# Side-chain changes in a minibinder against ganglioside GM2 activator

This site on ganglioside GM2 activator from Brachionus poses a mixed chemical problem: a binder has to cover aliphatic and aromatic side chains while accommodating the polar groups among them. All structures here were modelled, and every statement about binding is a prediction from those models, not a measurement.

Target sequence: MLKAICFLAAISAVFAQTKLQWSLCGTSVLQIDNLDVGSMPITHPGQMPFILSGKSIRDIRGAVRSDIQIKRTVNGITLPITCYLVNGNQVGSCVYPDLCLLLKSVLGYEQSNCPQNLIDNDIDCTCPFKIPKRSLDISTVADLPDASTTPIQWIGSGAFDVTIKANDAVGTISCLNLKFSVKPK

Starting binder sequence: LSKEKVKELMEEIGKEPPGLDEKPKKAFEIFKEKIEQYDENASEEEFKKKIKELFEEFMKQIQQ

Modelled complex:
């Protein structure tokens, strides 16, 4: 009995998430071979690796409308996060009219500080998105902000299950599911 | 179900979301008050289920 309990505890530790889990949940213009953000949990503020290899099978230009659904698990309790407003800004499981603007507000990318590795993949850090039909070989580092400076700080810890369904004026871009954990430094 | 365990479970969940207007802020306080009325005889699993239910009610009240 005691040896069986120790074995089950060891199996649980082996199944603890150490890396981002990602999957495509539908048709995707963005074909992903690898997506890696380093070890779990993701800590903030600080640097996070961002490795994306694959290809875009058509040009992606213009506003990318994104339906984002977020579930947060903390202390074994799964909390569905609805869409609500903070100071007039959407937070949570919302339909965002332009994913590029959302990412810019979270990560602070501007044309003047665009990582060279994105520029080498013909991505100039401007909104709306300009992602050409080509192979993508991105290996860069994202500087994650101190969450105290953002309206989403209060959910800056826990395990997350995020689904992103992205579309442009041409049609479906991607459906992507991401499972990751976050913790403040 | 001990008071210490209730405090542990609520440490993160009891943090008010930033930037709430007066009505949603009041809804969050009601969520916390309802949790404080927990059944001391409930199991940890029953209490977690109750937290989830009350949190969903709170989110529905602040949903745009």
């Amino acid at each position: 009995m005691l040896k069986a309990i120790c074995f089950l505890a060891a199996i649980s530790a082996v199944f603890a998430q150490t890396k981002l889990q990602w999957s495509l949940c539908g048709t995707s213009v963005l074909q992903i071979d690898n997506l890696d953000v380093g070890s779990m949990p993701i800590t903030h503020p600080g640097q996070m690796p961002f490795i994306l290899s694959g290809k875009s099978i058509r040009d992606i230009r213009g506003a990318v409308r994104s339906d984002i659904q977020i579930k947060r698990t903390v202390n074994g309790i799964t909390l569905p996060i609805t869409c609500y407003l903070v100071n007039g800004n959407q937070v949570g499981s919302c339909v965002y009219p332009d994913l590029c603007l959302l990412l810019k507000s979270v990560l602070g990318y501007e044309q003047s500080n665009c990582p060279q590795n994105l520029i080498d993949n013909d991505i100039d850090c401007t909104c709306p998105f300009k992602i050409p039909k080509r192979s993508l070989d991105i290996s860069t580092v994202a500087d994650l902000p101190d969450a105290s400076t953002t309206p989403i700080q209060w959910i800056g810890s826990g395990a997350f299950d995020v689904t992103i369904k992205a579309n442009d004026a041409v049609g479906t871009i991607s459906c992507l599911n991401l499972k990751f954990s976050v913790k403040p430094k | 179900l001990s008071k210490e365990k209730v405090k542990e479970l609520m440490e993160e969940i009891g943090k008010e979301p930033p930037g709430l207007d007066e009505k949603p802020k009041k809804a969050f306080e009601i969520f916390k008050e309802k949790i404080e009325q927990y059944d001391e005889n409930a199991s940890e699993e029953e209490f977690k289920k109750k937290i989830k239910e009350l949190f969903e009610e709170f989110m529905k009240q602040i949903q745009q």

The binder had three helices and 64 residues. Below, residues numbered up to 64 are the binder's, and higher numbers are the target's. Each variant was made from and compared with the working design, the best up to that point, and its mutations were discarded unless stated otherwise.

Variant 1. Pro17→Tyr/Pro18→Val/Met59→Gln changed two loop prolines near Trp154 and a helix 3 methionine lying against Ile81, Thr82 and Tyr84. The variant was predicted to bind more weakly. The binder shifted, Tyr17 met Tyr84, and Val18 lost Trp154. Tyr17 and Gln59 both hydrogen-bonded to Thr82, which probably did not make up for the lost nonpolar contact.

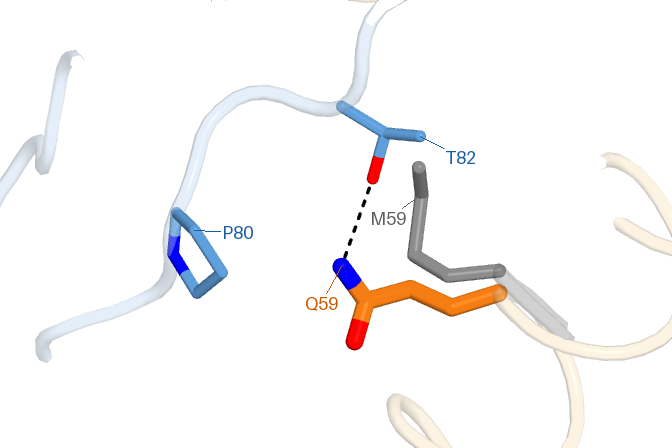
Met59→Gln near target Pro80 and Thr82, with the old binder laid onto the new pose (old side chain gray, new one orange, target residues blue). The close-ups each come from a single predicted structure, whose polar contacts are dashed; the text follows the consensus of the predictions, so the two can differ.

Variant 2. Glu12→Tyr/Pro17→Leu replaced a helix 1 glutamate that touched Val74 and hydrogen-bonded to Ser157, and a proline that grazed Tyr84 and Trp154. This was expected to be a much weaker binder. Tyr12 lay against Val74 and Asn75, and Leu17 against Trp154. The Ser157 bond was gone and Ile13 left Val74 and Ile77, suggesting that helix 1 sat less well.

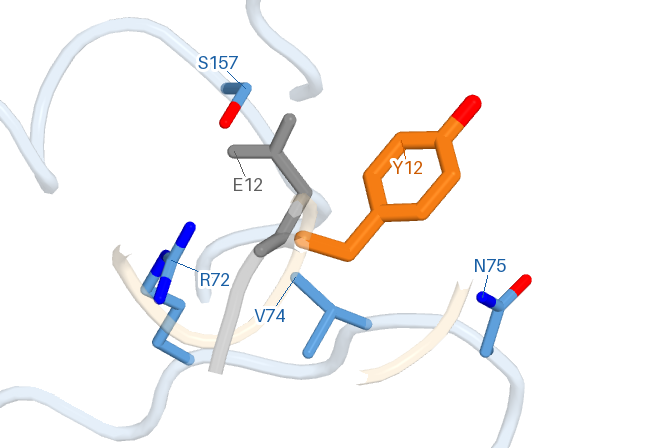
Glu12→Tyr with target Arg72, Val74, Asn75 and Ser157.

Variant 3. Ile62→Met/Gln63→Asn altered the end of helix 3, where the old residues touched Tyr84 and Thr82, respectively. Predicted binding was much weaker. Met62 kept Tyr84 and Asn63 hydrogen-bonded to Thr82, but the backbone bonds from Met59 to Thr82 and from Gln64 to Cys83 disappeared, possibly loosening the binder's tail.

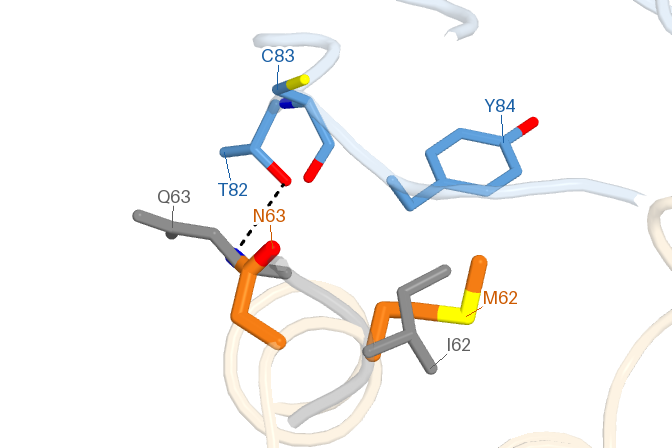
Ile62→Met/Gln63→Asn with target Thr82, Cys83 and Tyr84.

Variant 4. Ile13→Tyr/Lys52→Leu/Ile62→Phe changed a helix 1 residue nestled among Val74, Ile77 and Leu79, a helix 3 lysine skimming Ile77 through Pro80, and a contact with Tyr84. The variant was predicted to bind far more weakly. It could not be placed reliably on the target. Tyr13 may have been too bulky for the aliphatic patch.

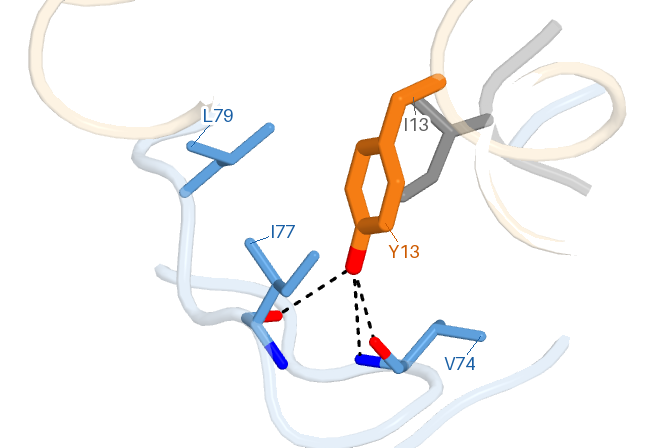
Ile13→Tyr with target Val74, Ile77 and Leu79.

Variant 5. Leu1→Met/Pro24→Gln changed the N-terminus and a helix 2 position, neither in steady contact with the target. The result was expected to be a stronger binder and became the working design. Gln24 hydrogen-bonded to the Leu85 backbone, which a proline side chain cannot do. That was a plausible source of the gain, although Met1, still free of the target, was not tested separately.

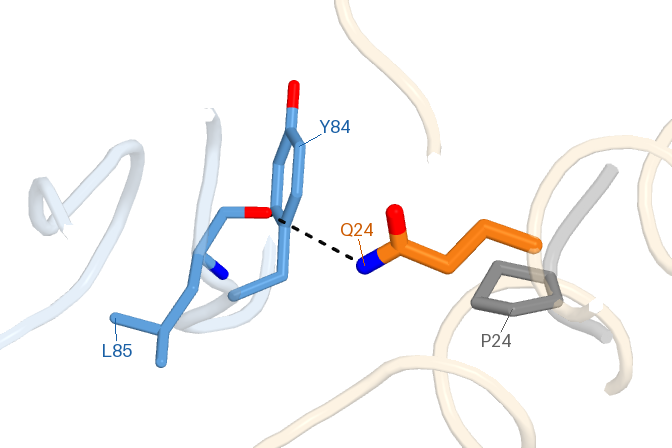
Pro24→Gln with target Tyr84 and Leu85.

Variant 6. Leu9→Phe/Gln64→Leu replaced a helix 1 residue and the last residue, whose backbones bonded to Asn75 and Cys83, respectively. Predicted binding was essentially unchanged. Phe9 rested on Asn75 and Ile77, and Glu12 gained a salt bridge to Arg72, while Leu64 lost the Cys83 bond. Gains and losses may have cancelled.

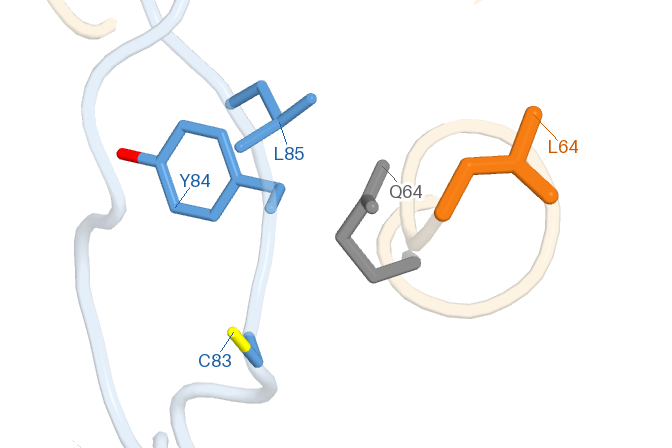
Gln64→Leu with target Cys83, Tyr84 and Leu85.

Variant 7. Gln24→Ile/Lys48→Ile replaced side chains that hydrogen-bonded to the backbone at Leu85 and Asn75, respectively; Lys48, in helix 3, also touched Ile77. The variant was expected to be a far weaker binder. No dependable complex emerged, perhaps because isoleucine side chains could supply neither bond.

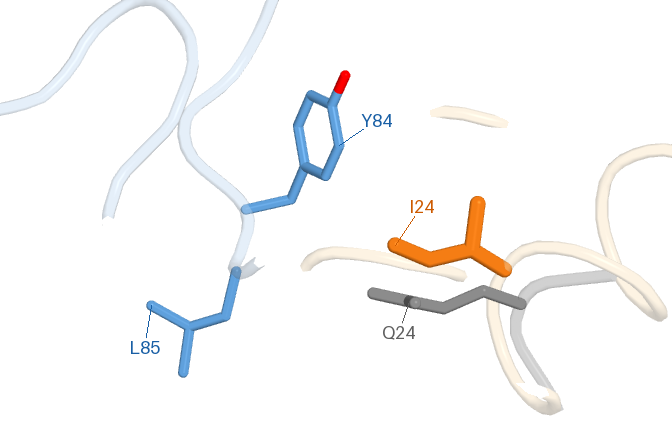
Gln24→Ile with target Tyr84 and Leu85, the variant laid onto the earlier design's pose.

Variant 8. Pro18→Val/Leu20→Gly/Met59→Gln changed the proline resting on Gln153 and Trp154, a loop leucine brushing Tyr84, and the methionine against Ile81, Thr82 and Tyr84. It was predicted to bind much more weakly. The binder shifted, Val18 made a backbone bond with Pro151, Gly20 grazed Leu85, and Gln59 bonded to Thr82. Ile13 left Val74 and Leu79, so lost hydrophobic packing was again a likely cause.

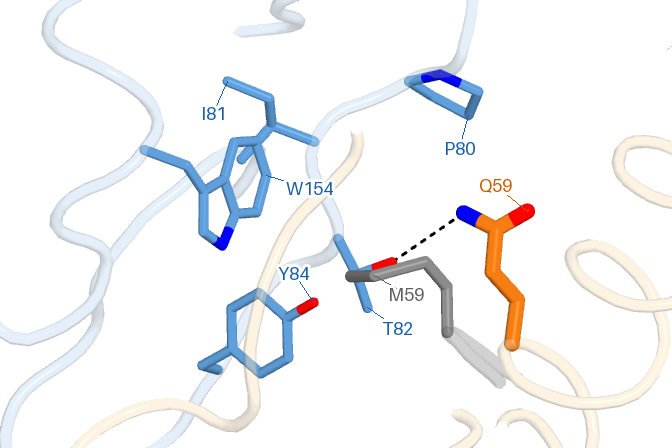
Met59→Gln with target Pro80, Ile81, Thr82, Tyr84 and Trp154.

Variant 9. Pro18→Asp/Lys52→Phe replaced the same proline and a lysine that hydrogen-bonded to the Thr78 backbone. Much weaker binding was predicted. Asp18 touched Pro151 and Gln153 but not Trp154, and Phe52 lay on Thr78 and Pro80. These contacts apparently did not replace the hydrogen bond and the packing of proline against tryptophan.

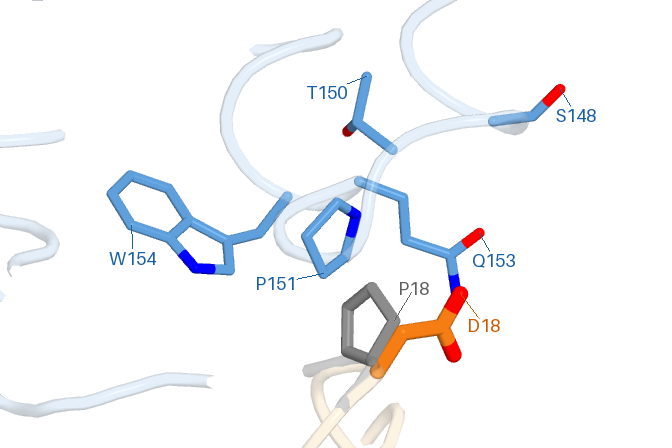
Pro18→Asp with target Pro151, Gln153 and Trp154.

Variant 10. Leu20→Asp/Glu36→Gly/Ile51→Ala changed the leucine near Tyr84, a helix 2 residue without steady target contact, and a helix 3 contact with Ile77. This was expected to be a much weaker binder. Its placement was uncertain, leaving no contacts to explain the result. Alanine may have covered Ile77 poorly, and glycine can destabilize a helix.

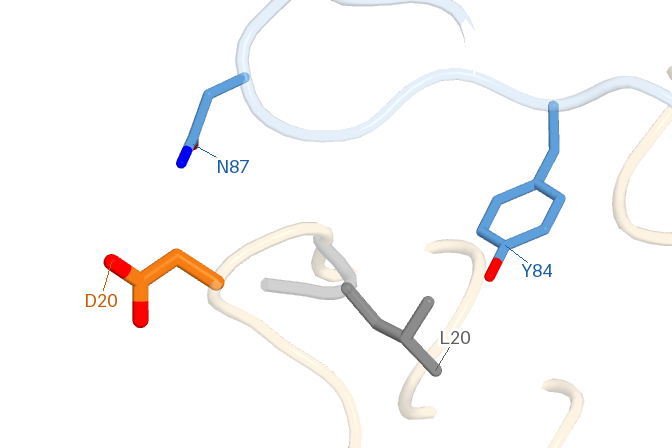
Leu20→Asp with target Tyr84 and Asn87, the variant laid onto the earlier design's pose.

Variant 11. Gln24→Asn/Ile51→Phe/Met59→Gln altered the bond to Leu85, the contact with Ile77, and the packing around Thr82. The variant was predicted to bind more weakly. Asn24 lost Leu85, Phe51 only grazed Ile77 and Leu79, and Gln59 bonded to the Pro80 and Thr82 backbones but gave up Ile81 and Tyr84. Shorter reach and poorer nonpolar fit could both have contributed.

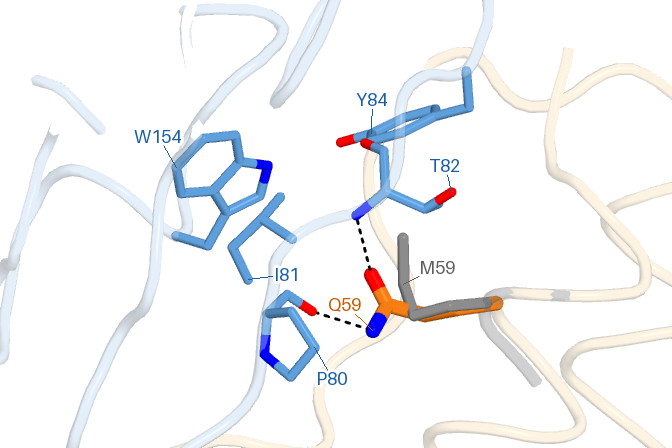
Met59→Gln among target Pro80, Ile81, Thr82, Tyr84 and Trp154.

Variant 12. Leu9→Ile/Phe55→His/Ile62→Tyr changed the leucine whose backbone bonded to Asn75, a helix 3 ring against Leu79, Ile81 and Trp154, and the isoleucine on Tyr84. The variant was predicted to bind more tightly, and all three mutations were kept. Ile9 touched Ile77, and His55 lay on Leu79 and Pro80. Tyr62 retained Tyr84 and bonded to the Leu85 backbone, which Gln24 released. This combined packing and bonding may have helped, as may a new salt bridge from Glu12 to Arg72.

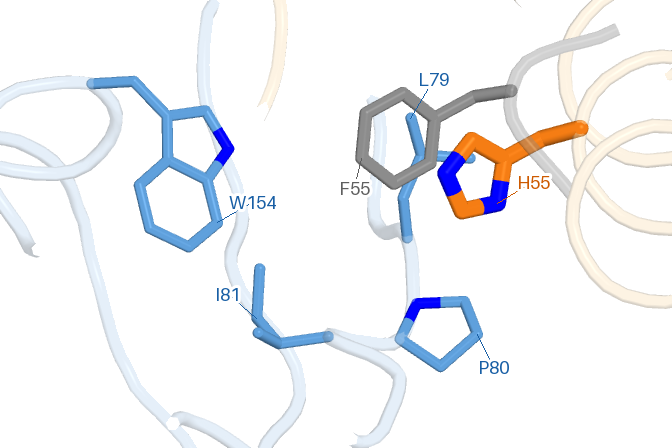
Phe55→His with target Leu79, Pro80, Ile81 and Trp154.

Variant 13. Glu12→Phe/Pro17→Trp/His55→Tyr enlarged the partner of Arg72, the proline now on Tyr84 and Trp154, and the histidine on Leu79 and Pro80. A far weaker binder was expected. No reliable binding arrangement was found; removal of the charge and crowding by larger rings were both possible causes.

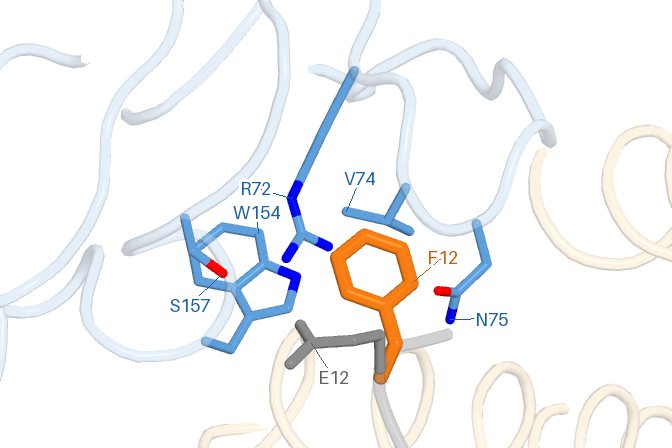
Glu12→Phe with target Arg72, Val74, Asn75, Trp154 and Ser157, the variant laid onto the earlier design's pose.

Variant 14. Lys15→Arg/Gly19→Asp/Gln63→Asn changed a loop lysine on Trp154, a loop glycine grazing Leu85, and a glutamine bonded to Thr82. This was expected to be a stronger binder and became the working design. Arg15 kept Trp154 and bonded to the Trp154 and Ile155 backbones, despite the nearby positive charge of Arg72. Asp19 bonded to the Asn87 backbone. Since Asn63 merely preserved the Thr82 bond and had also appeared in variant 3, the new loop bonds seemed the likelier explanation.

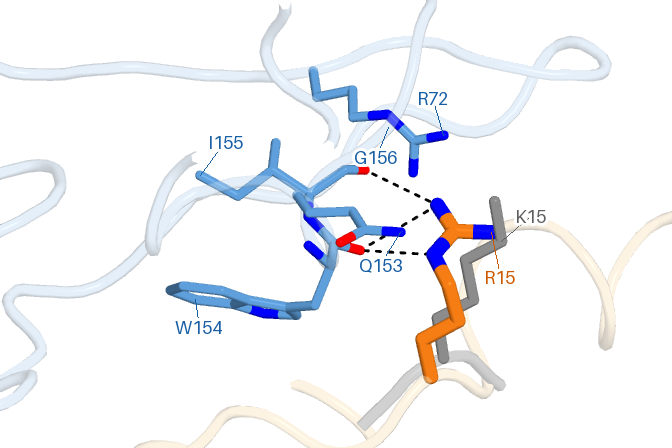
Lys15→Arg with target Arg72, Gln153, Trp154, Ile155 and Gly156.

Variant 15. Glu12→Trp/Met59→His replaced the glutamate on Arg72 and Val74 and the methionine on Pro80 and Thr82. The variant was predicted to bind much more weakly. Trp12 spread over Arg72, Val74, Leu79 and Trp154, while His59 kept only Thr82. The added aromatic contact probably did not repay the lost salt bridge and methionine packing.

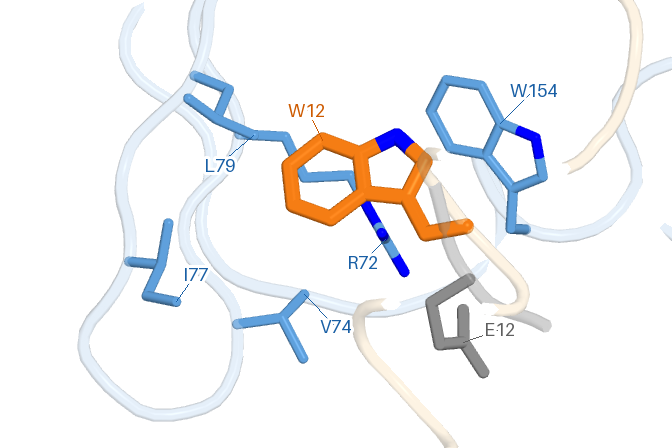
Glu12→Trp with target Arg72, Val74, Ile77, Leu79 and Trp154, the old binder laid onto the new pose.

Variant 16. Glu12→Asp/Pro17→Val/Ile51→Thr changed the partner of Arg72, the proline on Tyr84 and Trp154, and the isoleucine on Ile77 and Leu79. Predicted binding was far weaker, and the complex could not be modelled with confidence. Aspartate kept the charge but may have lacked the reach, while the other mutations could have reshaped the loop and reduced nonpolar contact.

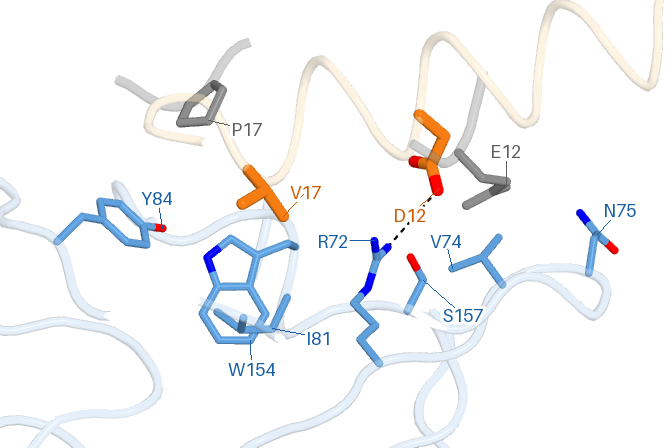
Glu12→Asp/Pro17→Val with target Arg72, Val74, Tyr84 and Trp154, the variant laid onto the earlier design's pose.

Variant 14 was the best design overall. It carried Leu1→Met/Leu9→Ile/Lys15→Arg/Gly19→Asp/Pro24→Gln/Phe55→His/Ile62→Tyr/Gln63→Asn, had a confidently modelled interface, and was predicted to bind far more tightly than the starting binder.

Final binder sequence: MSKEKVKEIMEEIGREPPDLDEKQKKAFEIFKEKIEQYDENASEEEFKKKIKELHEEFMKQYNQ

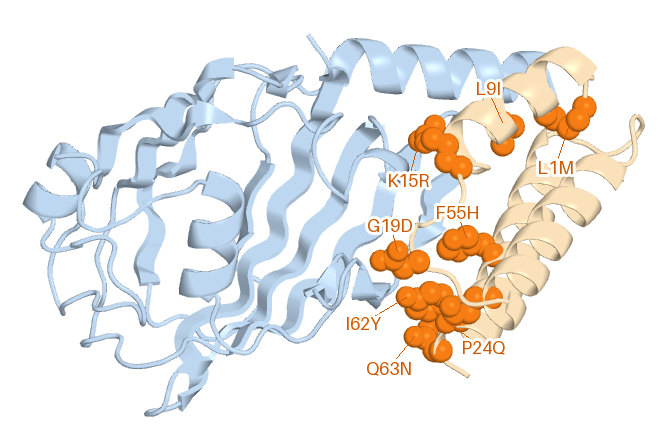
The final complex, with the target pale blue, the binder pale orange, and side chains that differ from the start as orange spheres.

The predictions favored closely fitted nonpolar packing bordered by hydrogen bonds to the target's backbone. Aliphatic side chains at binder positions 9, 13 and 51 covered Ile77 and Leu79, while His55 and the flexible Met59 continued over Pro80 and Thr82. Prolines at 17 and 18 suited Trp154, and glutamate at 12 paired with Arg72. Around these, the favored side chains could reach backbone groups: arginine at 15 for Trp154 and Ile155, aspartate at 19 for Asn87, and tyrosine at 62 for Leu85, with its ring on Tyr84.

The predictions disfavored aromatic residues at 12, glutamine or histidine at 59, replacement of Pro17, Pro18 or Ile51, and nonpolar substitutes for the lysines at 48 and 52. Because every variant combined mutations, these preferences remained inferences about individual positions.